Swaps in an antibody Fv against a Massilia OmpR/PhoB-type domain

The target was an OmpR/PhoB-type domain-containing protein from Massilia.

Target sequence: MMGTMTRDERAGYTLSFADFDIEPRLRRLSRGGAVVRIGARAFDILWLLAEAPGQVLEHRYLLERAWAGRVVGEANLRVQIAALRRALDVEGVERYILNVPGRGYLLTAAVVRR

Starting Fv, with the heavy (H:) and light (L:) chains each numbered sequentially: VH: EVQLVESGGGLVKPGGSLKLSCTASGFTFSSSFMSWVRQTPEKRLEWVAFIFPKGDLSYYPDTVKGRFTISRDNAENTLYLQMSSLKSEDTAIYYCARDRNQYFDYWGLGTTLTVSS VL: DIQMTQSPSSLSASLGGRVTITCKASQDIDKEVAWYQHKPGKGPRLLIHYSSKLQPGIPSRFSGSGSGRDYSFSISNLEPEDVATYYCLQNIDGYSFGAGTKLELK

Co-folded model of the target and the binder:
């Protein structure tokens, strides 16, 4: 079931790292209870990264999953990553999304599912 | 005070091998991403290797992939660059650098590799 | 790959003067640029990251600005110790350095 969710997943779950909460059912990102507004593509990328914390997700994989297989260039991914980095780096210190040269991106923080 | 000290440079013939070392002090080495960056005789700077804090993942540009290996010994606060199948275009000053948020906030003094017949 | 076109390749200026160096990225890099000073026999020195954020201990006469694809770096009140080669680096995707700018004093 890459496309088939369990009953728990349909009822909602939360992926949490640092002060952030990702709620996939609501398509909501929040920090300390306050909504953090990001675009739909940025949210999908963050969700993919947070489902596989510490794992490198390849450029091609992210493009295919977040753009539903449309042929788009890596520049579209870079714009979304930059937007995510700004949204997640409220204090100007932490970069949670690390670029792996020639490969892709990973989320460096530990993620708790609840 | 952050310090990075490279060593092991020298003169090597084409096809040869050489291993560079970099000793680190003044920061928690085992928690830091590290890179090697080189300066060519034309004064260009080129990234050549990147390694995760635990040493479990490393990455290279295509120009050196398969010939260079970055590694680390966190118990000895030491970074390495094993170079093989050396070419004249590998002639450069090699710098050890702390990789902070994917920019290099501290660099060593460099060690020179010359690849010449 | 993202290319960084740095201009000029060299310049000459007087003590106490001001110089400006530019880097143009081949794509939008969203302020992910750092600026380095490099003197022979020493390692490069990070001056500025994230387009305009001055590193601790770097004098305020160094400054950076820019957005999108176009970035600038300036030194005011030039001093003899500022004789060096200066480089930009993009770090949004991989690592790409500008070709460098050699600064000399008249």
């Amino acid at each position: 079931m890459m496309g088939t969710m369990t009953r728990d997943e349909r009822a909602g779950y939360t992926l949490s790292f640092a002060d952030f909460d990702i709620e996939p059912r609501l398509r909501r990102l929040s920090r300390g209870g306050a909504v953090v507004r990001i675009g739909a593509r940025a949210f999908d990328i963050l969700w993919l990264l947070a489902e596989a914390p510490g794992q490198v997700l390849e450029h091609r994989y992210l493009l295919e999953r977040a753009w539903a297989g449309r042929v788009v260039g890596e520049a579209n991914l870079r714009v979304q990553i930059a937007a995510l980095r700004r949204a997640l780096d409220v204090e100007g210190v932490e970069r949670y999304i690390l670029n792996v040269p020639g490969r892709g991106y990973l989320l460096t923080a530990a993620v708790v599912r609840r | 005070e952050v310090q990075l000290v490279e060593s092991g440079g020298g003169l090597v013939k084409p096809g040869g091998s050489l291993k560079l070392s970099c000793t680190a002090s003044g920061f928690t080495f085992s928690s830091s991403f590290m890179s090697w960056v080189r300066q060519t005789p034309e004064k260009r700077l080129e990234w050549v290797a990147f390694i995760f804090p635990k040493g479990d993942l490393s990455y290279y540009p295509d120009t050196v992939k398969g010939r260079f290996t970055i590694s680390r010994d966190n118990a000895e606060n030491t970074l390495y660059l094993q170079m093989s199948s050396l070419k004249s275009e590998d002639t450069a000053i090699y710098y050890c650098a702390r990789d902070r948020n994917q920019y290099f906030d501290y660099w060593g003094l460099g060690t020179t590799l010359t690849v010449s017949s | 790959d993202i290319q960084m076109t740095q201009s000029p390749s060299s310049l000459s200026a007087s003590l106490g003067g001001r110089v400006t160096i530019t880097c143009k990225a081949s794509q939008d890099i969203d302020k992910e640029v750092a600026w380095y000073q490099h003197k022979p026999g020493k390692g490069p020195r990070l001056l500025i990251h994230y387009s305009s954020k001055l590193q601790p201990g770097i004098p305020s006469r160094f400054s950076g600005s820019g957005s999108g694809r176009d970035y600038s770096f300036s030194i005011s009140n030039l001093e003899p110790e500022d004789v060096a080669t200066y480089y930009c680096l993009q770090n949004i995707d991989g690592y790409s350095f500008g070709a460098g700018t050699k600064l000399e004093l008249k």

All structures and binding outcomes here were predicted by computer, and none was measured.

Design 1 swapped L to K at position H:57, and predicted affinity was higher. The leucine, in CDR-H2, had no stable contact, while the lysine hydrogen bonded to the backbone of target G54 (target residues carry no prefix). Its flexible amine probably reached a carbonyl that leucine could not use. Elsewhere, L:E32 gained a salt bridge to R85 and L:D93 lost a hydrogen bond to N99. This became the template.

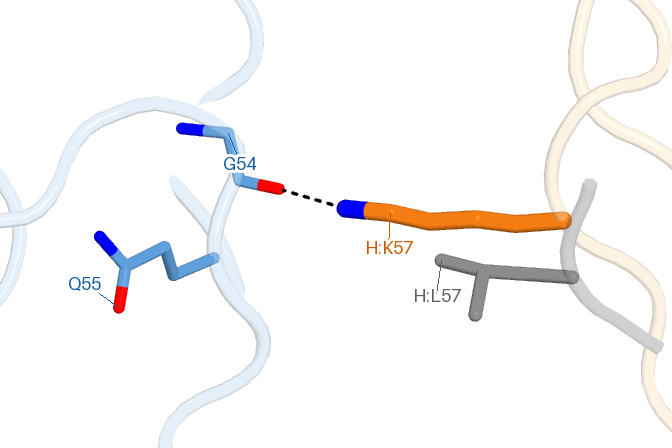
L to K at H:57 near G54 and Q55, with the old side chain gray, the new one orange and target residues blue. Throughout, dashed lines are the polar contacts of just the one model drawn; only those that persist from model to model count as bonds in the text.

Design 2 combined S to T at position H:58 with D to L at position L:30, and the calculation favored it. Neither residue at H:58 made a lasting contact. In CDR-L1, the aspartate had touched only A82, whereas leucine lay against R78, V79 and A82. Better nonpolar coverage of that helix was a plausible cause, though the swaps were not tested separately. Both were kept.

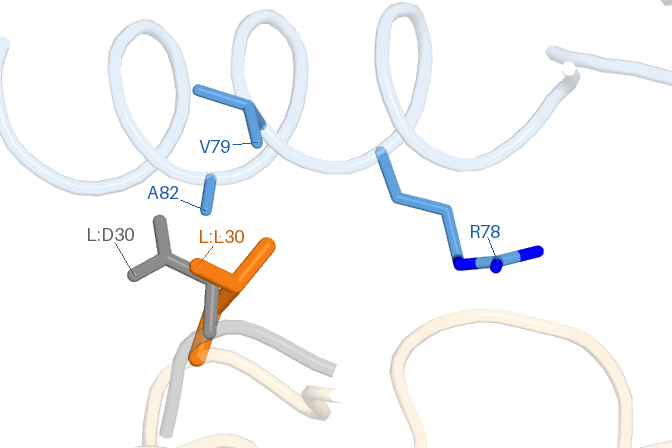
D to L at L:30, beside target R78, V79 and A82.

Design 3, K to R at position L:53, was predicted to be harmless but no real help. Either side chain at this CDR-L2 site formed a salt bridge with D89, so one positive charge apparently served as well as the other. The template stayed unchanged.

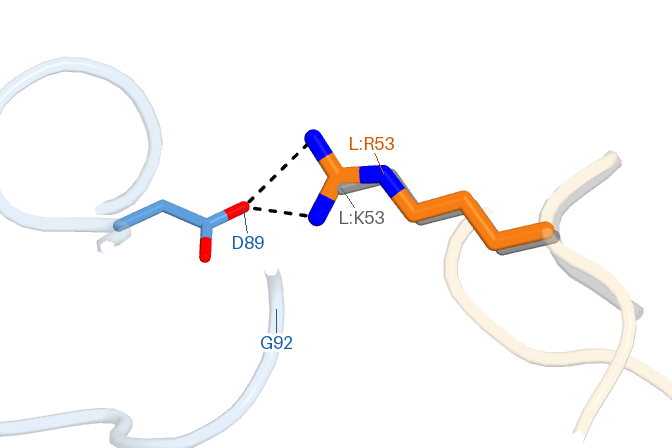
K to R at L:53, with target D89 and G92.

Design 4 swapped Q to D at position H:102 and was predicted to be helpful. The CDR-H3 glutamine had simply rested against N99. Aspartate contacted both L98 and N99, hydrogen bonded to the N99 backbone and paired with R85, suggesting that a short acid suited this spot. H:R100 also gained a salt bridge to E94. This became the template.

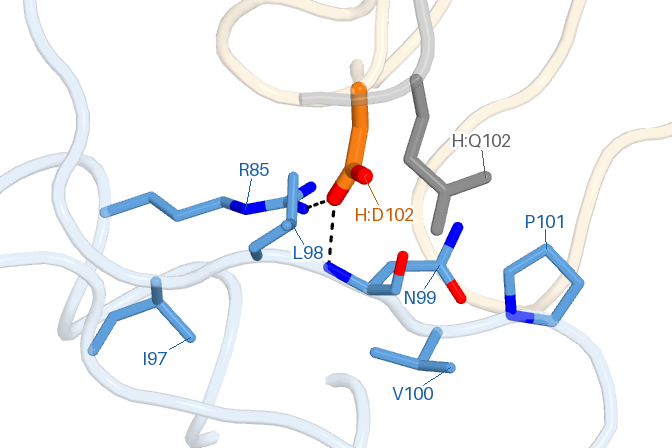
Q to D at H:102, with target R85 and the stretch from I97 to P101.

Design 5 paired E to A at position L:32 with I to L at position L:92, and predicted affinity was far lower. L:E32 had formed salt bridges with R85, R86 and R95, while L:I92 in CDR-L3 had fitted against R78, I81 and A82. The variant could not be placed reliably, so its contacts were unknown. Losing the acid facing that basic cluster seemed the likelier problem, but altered branching at L:92 may have mattered too. Neither swap was kept.

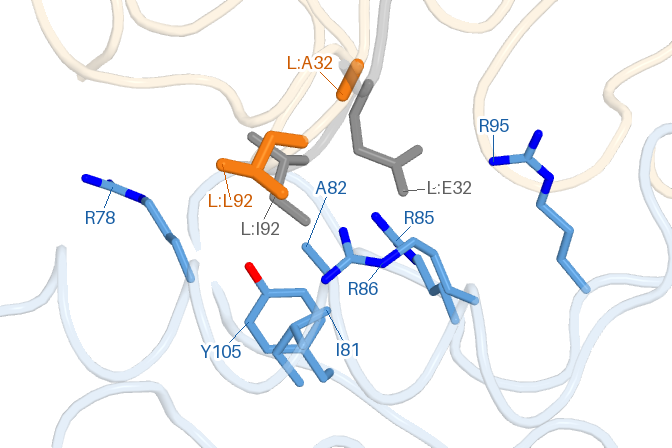
E to A at L:32 and I to L at L:92, among target R78, I81, A82, R85, R86 and R95.

Design 6, L to D at position L:30 plus D to W at position L:93, was strongly disfavored and dropped. No trustworthy binding mode emerged. The first swap removed the leucine covering the helix, and the second replaced the salt-bridge partner of R78 with a bulky ring. Earlier templates had accommodated L:D30, which cast some suspicion on the tryptophan.

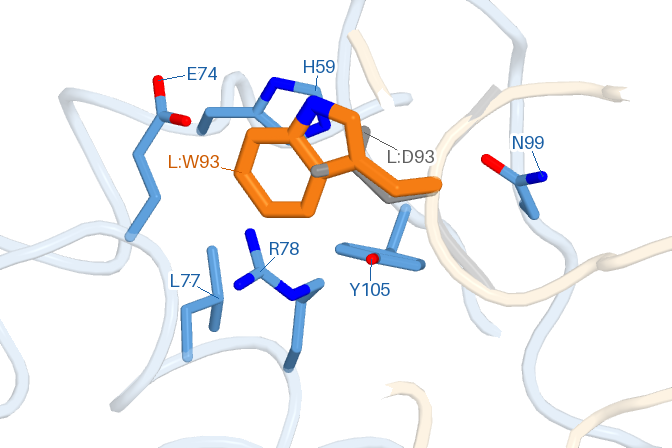
D to W at L:93, near target H59, E74, R78 and N99.

Design 7 made L to W at position L:30 and N to E at position L:91, a pair predicted to be very harmful. The template had L:L30 against the helix and a backbone hydrogen bond from L:N91 to R85, but the variant's placement was uncertain. Tryptophan may have been too large, or glutamate may have disturbed CDR-L3. Both were discarded.

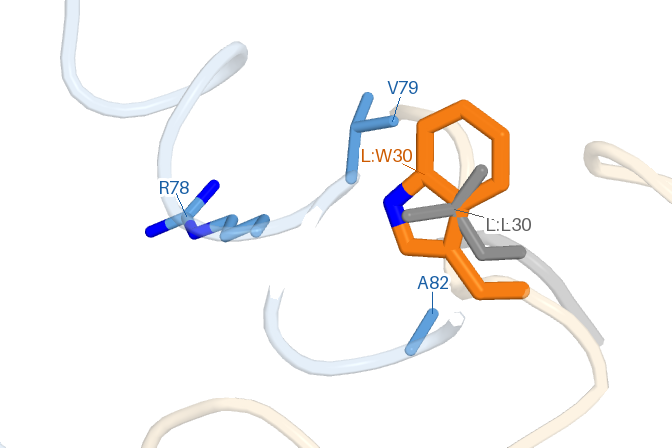
L to W at L:30, beside target R78, V79 and A82.

Design 8 combined F to A at position H:50, Y to D at position H:59 and E to P at position L:32. Predicted affinity fell sharply, and the template was retained. H:F50 had covered L98 and V100, and H:Y59 had covered V56, V100 and R103. With both rings and the L:32 acid removed at once, and no dependable complex to inspect, the loss could not be assigned to one swap.

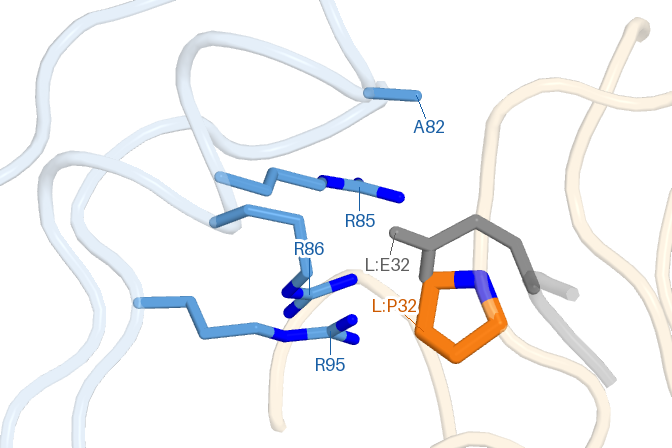
E to P at L:32, laid onto the template's pose near target A82, R85, R86 and R95.

Design 9 carried F to L at position H:52, E to L at position L:32 and Y to F at position L:50, and the calculation strongly disfavored it. H:F52 had sat against V56 and L106, and L:Y50 against R86. The new contacts were again unresolved, and nothing was kept. Every design lacking L:E32 had fared badly, consistent with a need for its charge, although each included other swaps.

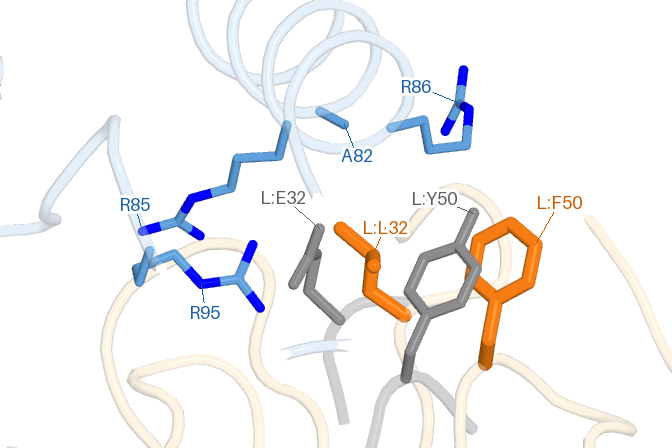
E to L at L:32 and Y to F at L:50, with target A82, R85, R86 and R95.

Design 10 swapped F to V at position H:33 and I to Y at position L:92, giving much lower predicted affinity. The CDR-H1 phenylalanine had spanned L98, L106 and T108, while valine reached only L98. Tyrosine contacted E74 and R78, giving up the isoleucine's contacts with I81 and A82 and its backbone hydrogen bond to Y105. The Fv shifted, perhaps because one side chain shrank while the other grew. The template was unchanged.

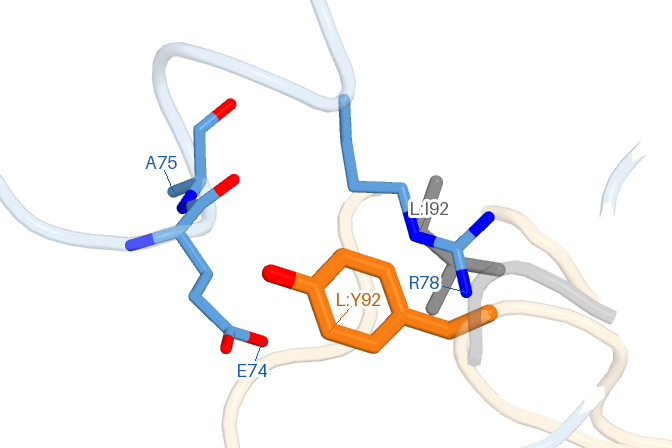
I to Y at L:92 near target E74, A75 and R78, with the old binder laid onto the new pose.

Design 11 joined V to I at position L:33 with K to R at position L:53 and was predicted to be helpful. L:R53 kept the bridge to D89, though it lay near the like-charged R86. Since that swap alone had been neutral, the gain pointed to L:I33 or to the combination. Neither residue at L:33 steadily touched the target, so the contacts did not explain it. Both entered the template.

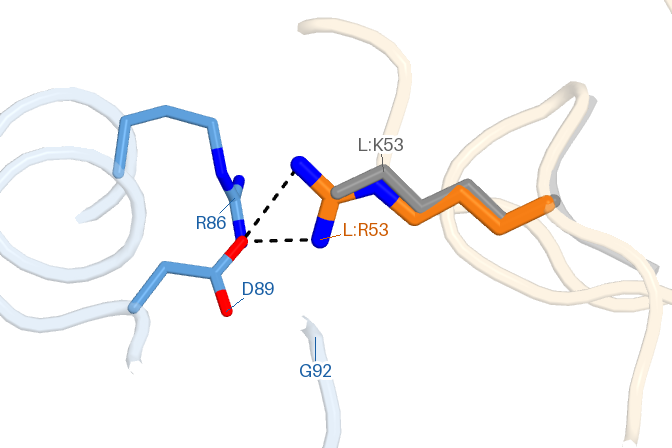
K to R at L:53, with target R86, D89 and G92.

Design 12, R to Y at position H:100, was predicted to be very harmful. The CDR-H3 arginine had formed a salt bridge with E94. Tyrosine hydrogen bonded to E94 and the V93 backbone, but these neutral contacts apparently could not replace the charge pair. Arginine stayed.

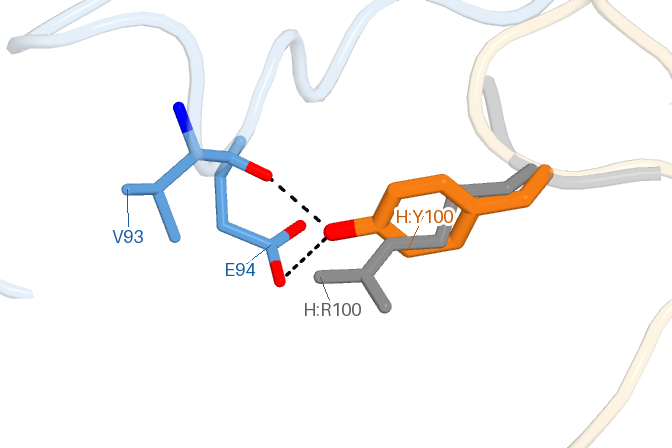
R to Y at H:100, beside target V93 and E94.

Design 13 paired F to Y at position H:52 with R to Q at position H:100, and predicted affinity was far lower. H:Y52 kept L106 and gained a hydrogen bond to the G54 backbone, but lost V56. H:Q100 only grazed V93, and the E94 bridge was gone. That echoed design 12, though the tyrosine could have contributed. Neither was kept.

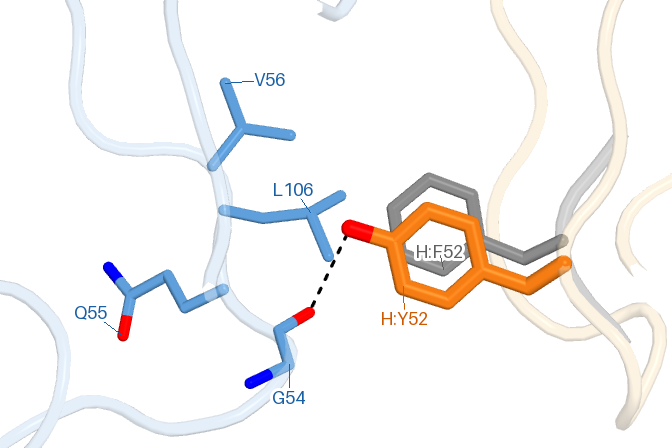
F to Y at H:52, with target G54, Q55, V56 and L106.

Design 14 combined D to N at position H:99, Y to N at position H:103 and S to A at position L:51, and was favored by the calculation. H:99 only brushed L98 before and after, H:103 lost its contact with R95, and L:51 had no stable contact either way. H:N101 gained a hydrogen bond to the V93 backbone, so CDR-H3 may have settled differently, but no single swap could be credited. All three were carried forward.

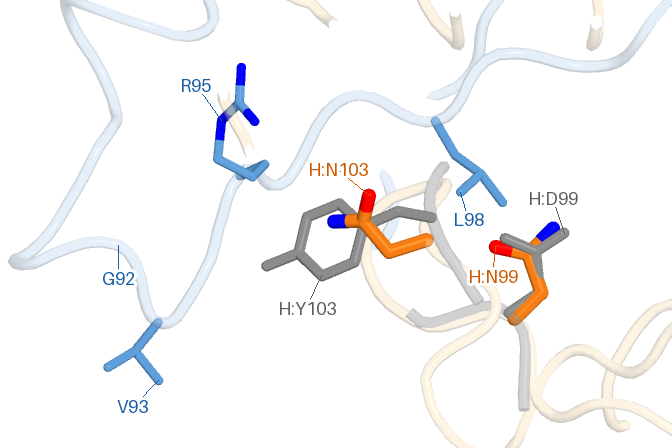
D to N at H:99 and Y to N at H:103, near target G92, V93, R95 and L98.

Design 15 swapped D to E at position L:93 and G to S at position L:94, and was strongly disfavored. Glutamate kept the R78 bridge and remained near the like-charged E74. The backbone hydrogen bond to N99 moved from L:94 to L:93, and serine met P101. Meanwhile H:F50 lost L98 and V100, and H:Y59 lost V56, suggesting that extra bulk in CDR-L3 disturbed heavy-chain packing. Both swaps were dropped.

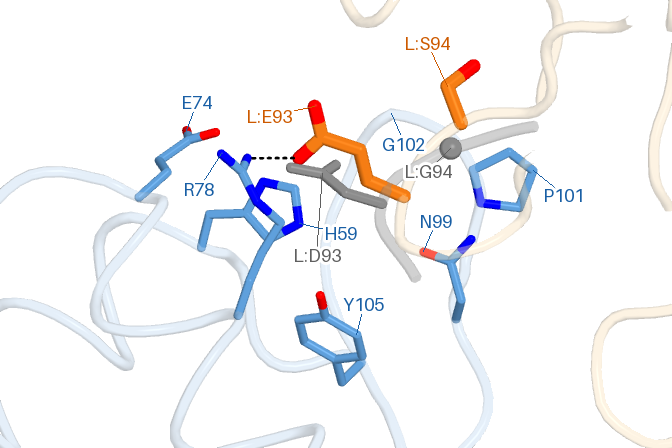
D to E at L:93 and G to S at L:94, near target E74, R78, N99 and P101.

The best overall was design 14, with predicted affinity far higher than the starting Fv: VH: EVQLVESGGGLVKPGGSLKLSCTASGFTFSSSFMSWVRQTPEKRLEWVAFIFPKGDKTYYPDTVKGRFTISRDNAENTLYLQMSSLKSEDTAIYYCARNRNDNFDYWGLGTTLTVSS VL: DIQMTQSPSSLSASLGGRVTITCKASQDILKEIAWYQHKPGKGPRLLIHYASRLQPGIPSRFSGSGSGRDYSFSISNLEPEDVATYYCLQNIDGYSFGAGTKLELK

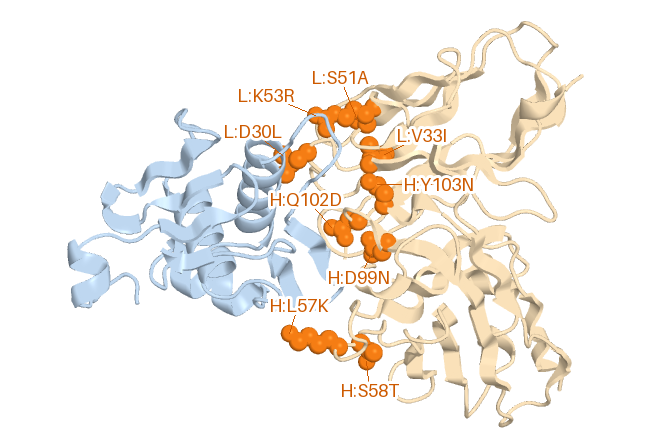
The final complex, with the target pale blue, the binder pale orange and side chains that differ from the start as orange spheres.

Against this target, the predictions favored matched charges: acids at L:32 facing R85 and R95 and at H:102 facing R85, arginine at H:100 facing E94, and lysine or arginine at L:53 facing D89. Single swaps supported H:D102 and H:R100 directly, while most other preferences were inferred from combinations. The favored designs set medium aliphatic side chains at L:30 and L:92 against the helix from R78 to A82, and aromatics at H:33, H:50, H:52 and H:59 over V56, L98, V100 and L106. They also kept the compact L:D93 and L:G94 beside R78 and N99.

The calculation disfavored designs that neutralized L:32 or H:100, shrank those aromatics or added bulk to CDR-L3, even when the replacements offered new hydrogen bonds.